# Side-chain substitutions in a minibinder against dihydroxyacetone kinase

The target is a bacterial dihydroxyacetone kinase.

Target sequence: MAKRILVPLAEGFETIEALSLVDVFRRAGARVDLAAVGENLQVTSSHRVKVAADMLLVDCIREKYDLIALPGGIPGAENLKKSEILATLLKNQNSEDKLYAAICASPALVLEHHGLLEGKNATCHPGFVDKLKSPAHAGEKVVVDKNCVTGKGAGTSIEFALELLKILMGEDKMREVAKGMAIER

Starting binder sequence: GMSREEMDRELREMLRAIPASEERQIRRRIKRLRRRLRQTNDPEELEEIEYAVDVLRQLFERYEARRRQ

The two are predicted to dock like this:
């Protein structure tokens, strides 16, 4: 069975972070649902790139996901934080001990806000470290703690996605995708 | 697991609980789920609908908790 990945997309998302997640996992043969928060399939990034999502996030409540991975961006992360549908899906993901992840502002603004970093080490964008309750690992590019994976920012997006790929689909698949992306591993 | 009848009952009660003007996409999704529940013969789709009912129940609990604040 193909692995199923949810990447929620809200107005003001970080372009590199969101698209790196989608691209890396699709190269790996995973099913990636790029899902718009709200009622419009077209979502505009914080740098005014218009992206057509595959579906609305409300359409994703029928699916169980092997990974829910959150891009950041301002106001993208704030808009993800406000989504009660996303909060519900994330809490279910954690309660089932299944993988969830966030990068940039989203670990602090979304995961911490909903209690999803409780008992877990995390990193985030340097501008949001003061919002982490447990910042001992802040500054690291990627932090893996149990079923929670957090990343630093746009410049570490591909490393973040490749680490998630390794966890979910194995090191051999990760190295294959990295090689196809001209990344030496 | 939930029967078709139990799932439909849960979805009906949710529709009555949502103010129509406030949660339009949730309301539309619930109506669509009820339609699929009546029409589908696919056991896999029935399991997906049952999961969706559970997610929606949890979502409504979050709405109720916020109202108490």

Every structure and binding outcome here comes from a model, and none has been measured.

## Variant 1: Q25N

Applied to the starting binder, Q25N is predicted to be neutral for binding. Binder Gln25, in helix 2, rests against target Glu39 and Val58. Asparagine keeps the amide but is one methylene shorter, and it only grazes that patch. Binder Tyr51 meanwhile gains a contact with target Ile61, which may offset the loss. The starting design remains the parent, meaning the best design so far.

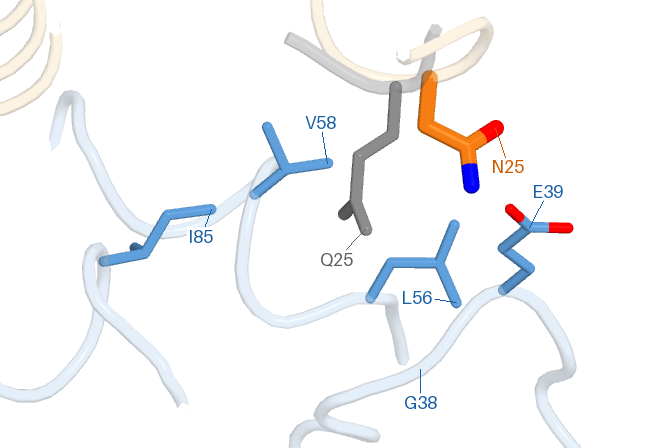
Q25N, with the old side chain in gray, the new one in orange, and target Gly38, Glu39, Leu56, Val58 and Ile85 in blue. Only one of the repeated predictions is pictured each time, with dashes for its possible hydrogen bonds; the text counts only contacts that most of the models share.

## Variant 2: R36E

With R36E, the variant is expected to roughly match the parent as a binder. Binder Arg36, in helix 2, just brushes target Arg62. Reversing the charge creates a salt bridge to that arginine, and binder Gln25 picks up a contact with target Gly38. The new pair may only repay the cost of stripping water from two charged groups, as is common for surface salt bridges. The substitution is not kept.

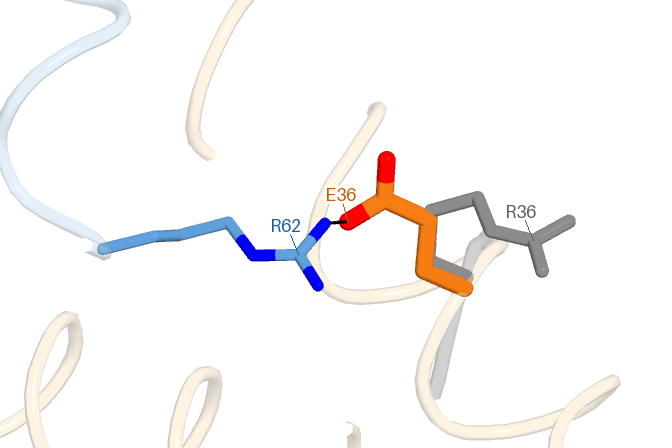
R36E on the binder, shown with target Arg62.

## Variant 3: E48W

Compared with the parent, the binder carrying E48W shows a loss of predicted affinity. Binder Glu48, in helix 3, forms a salt bridge with target Arg62 while sitting near the like charge of target Glu63. Tryptophan lies against the arginine but cannot pair with its charge.

The neighbors suffer too: binder Leu33 and Glu45 lose their contacts with target Arg62, and binder Tyr51 loses target Glu63. The bulky ring probably unsettles this cluster, and the parent stays.

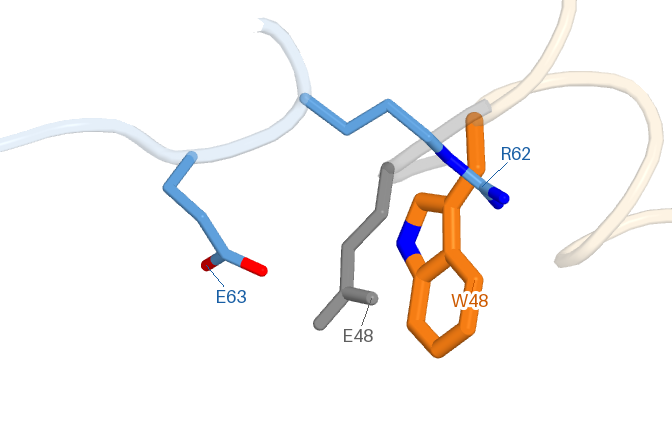
E48W, shown with target Arg62 and Glu63.

## Variant 4: L59S

The calculations indicate that L59S strongly disfavors complex formation. In the parent, binder Leu59 extends from helix 3 to sit against target Glu84 and Ile85. With serine, the model finds no reliable placement for the binder, so there are no new contacts to interpret. A small polar side chain presumably cannot replace leucine's hydrophobic cover over the isoleucine. Leu59 is retained.

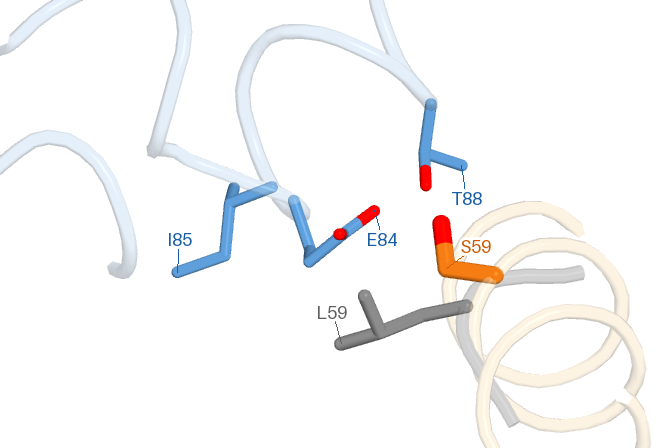
L59S laid onto the parent's pose, with target Glu84, Ile85 and Thr88.

## Variant 5: Y51K

Y51K is predicted to be highly detrimental to binding. Binder Tyr51, in helix 3, lies across target Arg62, Glu63 and Lys64, where a helix runs into a loop. Although charged, these residues have aliphatic stems that suit a broad ring. The lysine variant has no dependable docked structure. Losing the flat surface is a likely cause, perhaps compounded by adding a positive charge near two basic residues. The parent is unchanged.

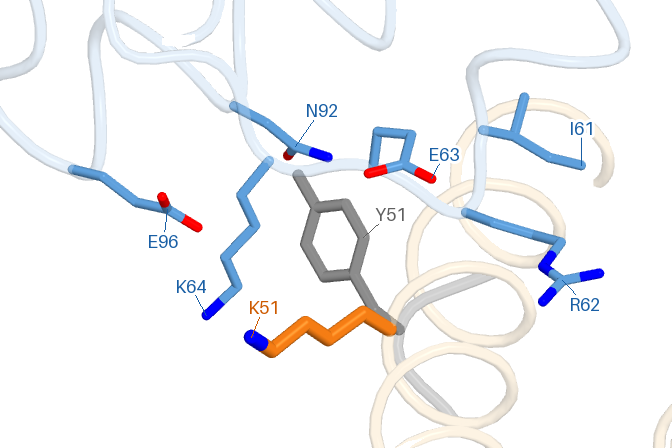
Y51K laid onto the parent's pose, with target Ile61, Arg62, Glu63, Lys64, Asn92 and Glu96.

## Variant 6: E48Y

If E48Y goes in, the parent is expected to remain the better binder. Like tryptophan, tyrosine touches target Arg62 but gives up the salt bridge, and binder Leu33 again loses contact with that arginine. This time the bridge from binder Glu45 survives, so its loss cannot explain both results. Aromatic packing at position 48 seems a poor exchange for a charge pair, and the substitution is dropped.

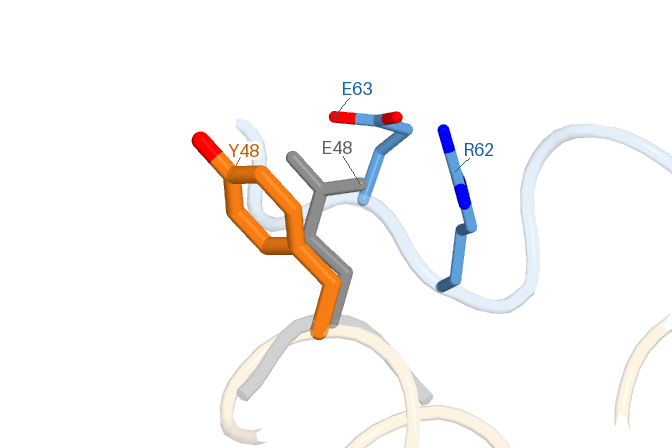
E48Y, shown with target Arg62 and Glu63.

## Variant 7: Y51M

Relative to the parent, the Y51M binder shows a large loss of computed affinity. Methionine is hydrophobic and uncharged, yet the model again cannot settle on a binding arrangement. Charge repulsion therefore cannot be the whole story at this position. Both replacements lack tyrosine's ring and hydroxyl, which suggests that its shape matters for covering target Arg62 through Lys64. Binder Tyr51 stays.

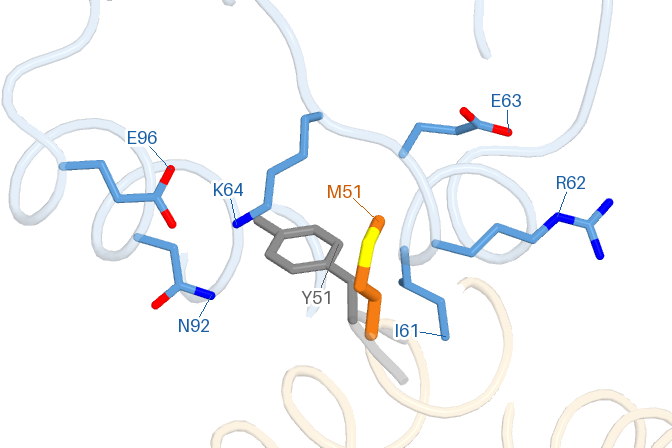
Y51M, shown with target Ile61, Arg62, Glu63, Lys64, Asn92 and Glu96.

## Variant 8: A52K

In the calculations, A52K weighs heavily against complex formation. Binder Ala52, in helix 3, tucks its methyl group against target Ile61 and Arg62. No trustworthy pose emerges for the variant, but a long lysine probably has no room where the helices approach so closely, and its charge would sit beside the target's arginine. The alanine is kept.

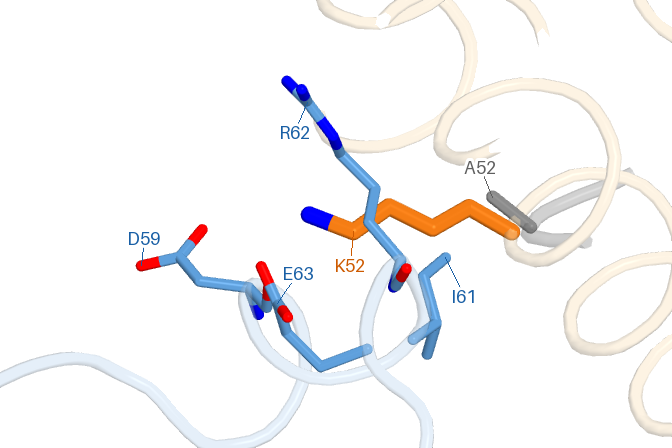
A52K laid onto the parent's pose, with target Asp59, Ile61, Arg62 and Glu63.

## Variant 9: E45Y

Applied to this binder, E45Y is predicted to be detrimental to binding. Binder Glu45, in helix 3, makes a salt bridge with target Arg62, whereas tyrosine finds no lasting partner. Binder Leu33 also loses its contact with the arginine.

Elsewhere, binder Glu22 gains hydrogen bonds to target Ser83 and the backbone of Glu84, and some like charges move apart. These gains apparently fail to make up for the looser hold on target Arg62, so the parent stands.

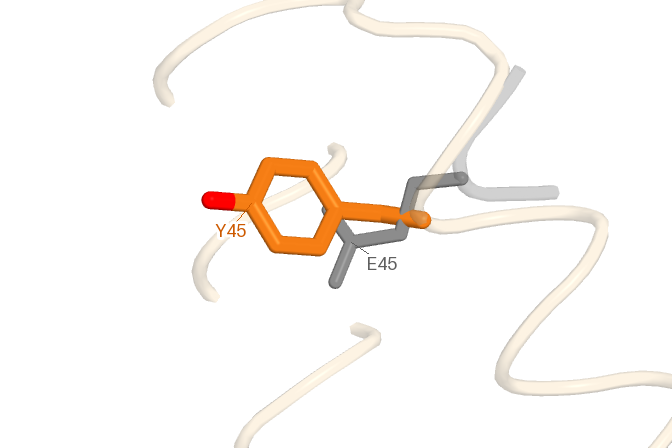
E45Y, with the parent laid onto the variant's pose and no target residue close enough to draw.

## Variant 10: L56I

With L56I in place, the variant is expected to bind less well than the parent. Binder Leu56, in helix 3, meets target Ile61, and isoleucine does the same, so the contacts do not explain the difference. Branching at the beta carbon could alter the fit or suit the helix less well. Leucine is retained.

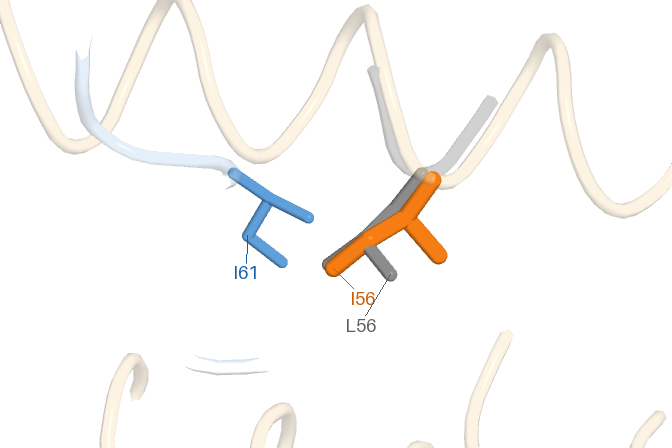
L56I, shown with target Ile61.

## Variant 11: E48K and R62N

Compared with the parent, the binder carrying E48K and R62N shows a gain in predicted affinity. Both positions are in helix 3. Binder Lys48 replaces the like-charge encounter with target Glu63 by a salt bridge, and its chain lies along target Arg62 and Glu63. It does, however, bring a positive charge near target Arg4 and Arg62.

The binder's own Arg62 pairs with target Glu84 but sits close to target Lys91. Asparagine removes both the bridge and the possible repulsion, leaving only a glancing contact with Glu84. Elsewhere, binder Gln25 gains a hydrogen bond to the backbone of target Gly38, binder Tyr51 reaches target Ile61, and binder Tyr63 leaves target Glu84.

Better overall charge matching is plausible, but neither substitution can be credited alone. Both are carried into the new parent.

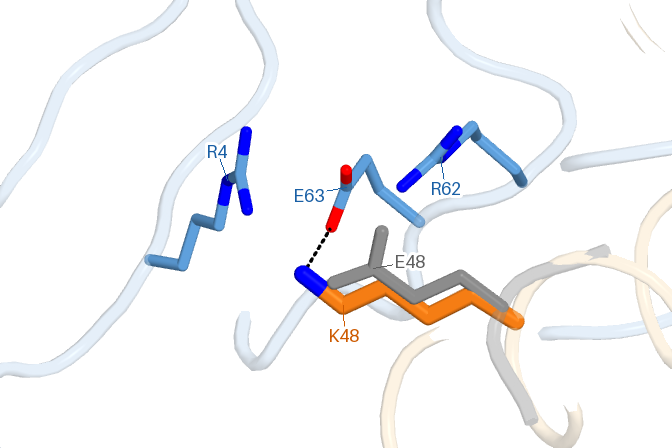
E48K, shown with target Arg4, Arg62 and Glu63.

## Variant 12: K48W and Y51R

The calculations indicate that K48W with Y51R strongly disfavors complex formation. Binder Trp48 touches target Arg62 but loses lysine's bridge to target Glu63. Binder Arg51 makes a hydrogen bond to the backbone of target Arg62 in place of tyrosine's broad packing from Ile61 to Lys64. Binder Glu45 also loses its salt bridge, and binder Val55 parts from target Leu89.

Earlier variants make both substitutions suspect, though their shares cannot be separated. Neither is kept.

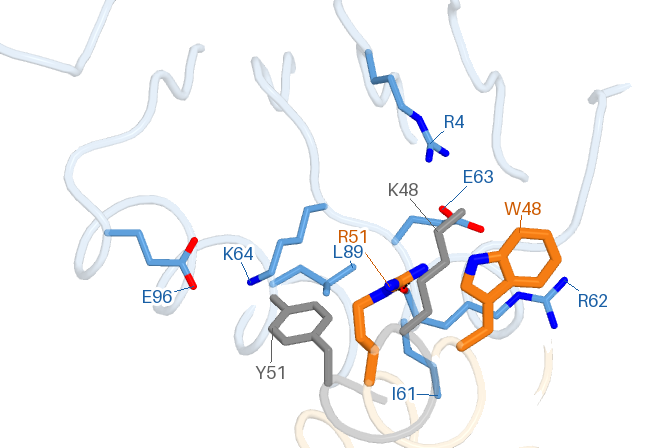
K48W and Y51R, shown with target Arg4, Ile61, Arg62, Glu63, Lys64, Leu89 and Glu96.

## Variant 13: R29E and L59K

Together, R29E and L59K are predicted to be very damaging to binding. In the parent, binder Arg29 in helix 2 lies against target Val58 and Ile61 and pairs with target Asp59, while binder Leu59 covers target Glu84 and Ile85.

The model cannot place this variant with any certainty. Judging from the parent's geometry, glutamate would face another acid and lysine would put a charge on a hydrophobic contact. Either or both could be responsible, and the parent is unchanged.

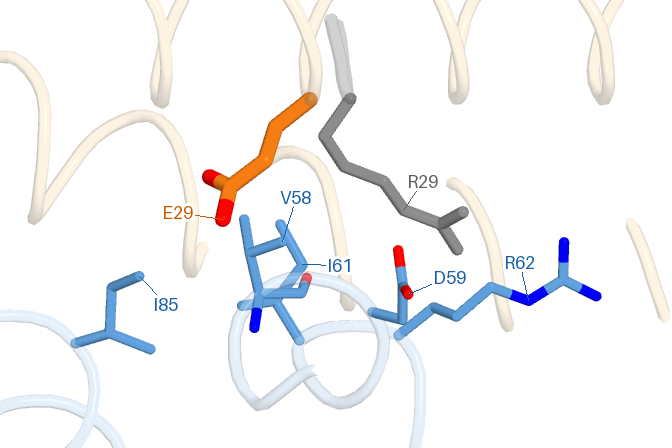
R29E laid onto the parent's pose, with target Val58, Asp59, Ile61, Arg62 and Ile85.

## Variant 14: R36Q

If R36Q is added, the variant is expected to outperform the parent as a binder. Binder Arg36 has no persistent target contact in this parent, and glutamine only skims target Arg62.

The larger change is in a binder loop, where Glu22 now sits against target Ser83 and hydrogen-bonds to it and to the backbone of target Glu84. In exchange, binder Gln25 loses its hydrogen bond to target Gly38, and binder Tyr51 and Val55 lose target Ile61 and Leu89, respectively.

Glutamine may let the binder seat a little differently. Removing positive charge is an incomplete explanation, since R36E is predicted to be neutral, albeit in a different parent. R36Q is carried forward.

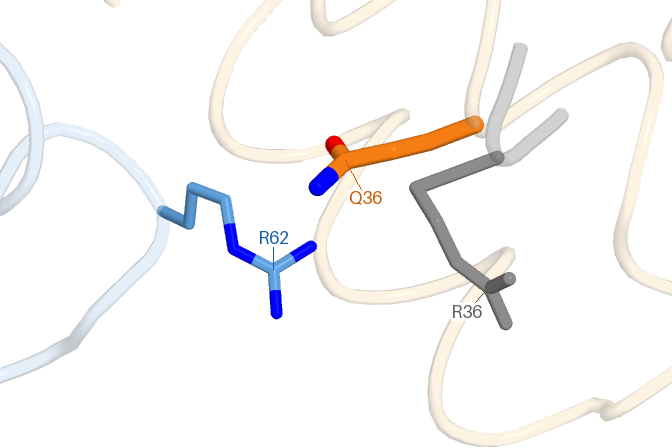
R36Q, shown with target Arg62.

## Variant 15: R57M

Against the parent, the binder carrying R57M shows a gain in modelled affinity. Neither side chain at this helix 3 position stays in contact with the target. The added interaction is a hydrogen bond from binder Ser21 to the backbone of target Lys82, so local contacts do not explain the result. An indirect effect on the binder's own packing or charge is possible. R57M joins the parent.

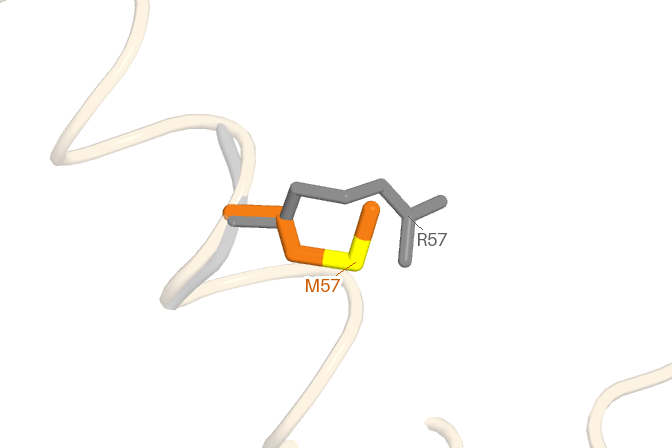
R57M, with no target residue close enough to draw.

## Variant 16: E22N

By calculation, E22N strongly disfavors complex formation. In the parent, binder Glu22 nestles against target Ser83 and Ile85, with hydrogen bonds to Ser83 and the backbone of Glu84 and Ile85. This looks like a carboxylate capping the start of a target helix, where backbone NH groups are exposed.

The shorter, neutral asparagine holds none of these contacts. Nearby, binder Ser21 loses its hydrogen bond, and binder Arg24 and Gln25 lose their packing with target Glu39 and Val58, respectively. Glu22 stays.

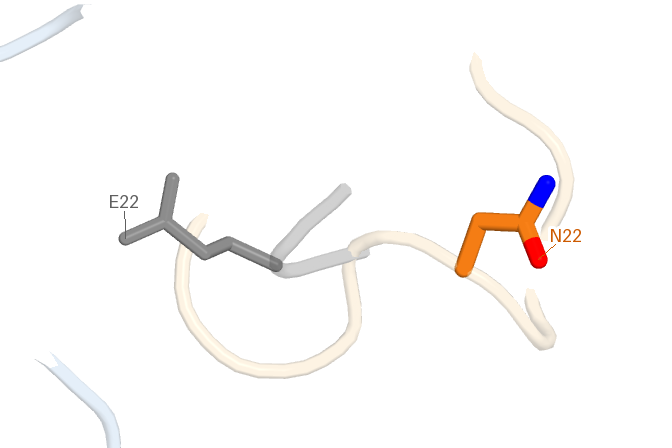
E22N, with the parent laid onto the variant's pose and no target residue close enough to draw.

## Variant 17: E22V

Applied to the same parent, E22V is predicted to be highly detrimental to binding. Valine's side chain cannot hydrogen-bond, and it makes no stable contact with the target. Binder Ser21 and Arg24 lose the same interactions as before, and binder Leu59 comes away from target Thr88. Since a polar and a hydrophobic replacement both fare badly, the site probably depends on glutamate's reach, its charge or both. The substitution is not kept.

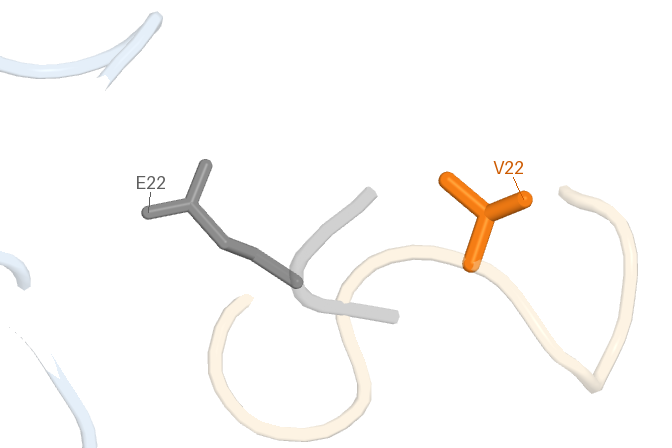
E22V, with the parent laid onto the variant's pose and no target residue close enough to draw.

## The final design and what the target wants

The best design is variant 15, which carries R36Q, E48K, R57M and R62N. It is predicted to bind far better than the starting design, and the model places its interface with confidence.

Final binder sequence: GMSREEMDRELREMLRAIPASEERQIRRRIKRLRRQLRQTNDPEELEKIEYAVDVLMQLFENYEARRRQ

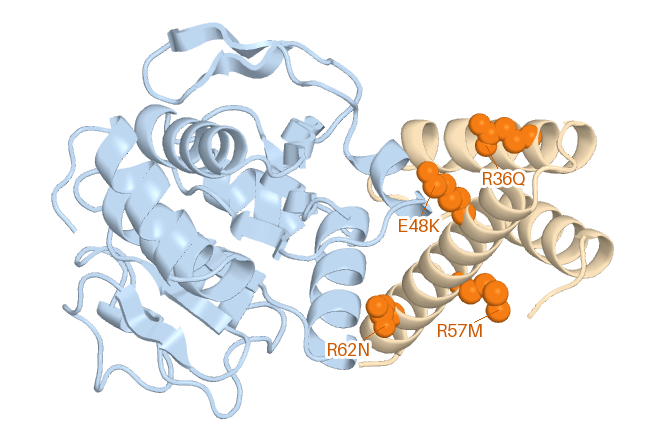
The whole final complex, with the target in pale blue, the binder in pale orange and the side chains that differ from the start as orange spheres.

The predictions favor a closely fitted face on binder helix 3: tyrosine at 51 across target Arg62 to Lys64, a small alanine at 52, leucine at 56 against target Ile61, and leucine at 59 over target Ile85. They also favor glutamate at binder position 22, reaching target Ser83 and the backbone at the start of the adjoining helix.

Around that core, the favored design pairs binder Glu45 with target Arg62, binder Lys48 with target Glu63, and binder Arg29 with target Asp59. The evidence for Lys48 and Arg29 comes only from double substitutions, as does that for binder Asn62. At binder positions 36 and 57, which make little or no target contact, glutamine and methionine respectively are preferred to arginine.

The predictions argue against removing the ring at binder position 51, crowding 52, beta-branching at 56, making 59 polar, shortening and neutralizing 22, or trading the charges at 45 and 48 for aromatics. An added salt bridge does not guarantee a predicted gain, so they favor preserving the core packing and the Glu22 hydrogen bonds while tuning the surrounding charges.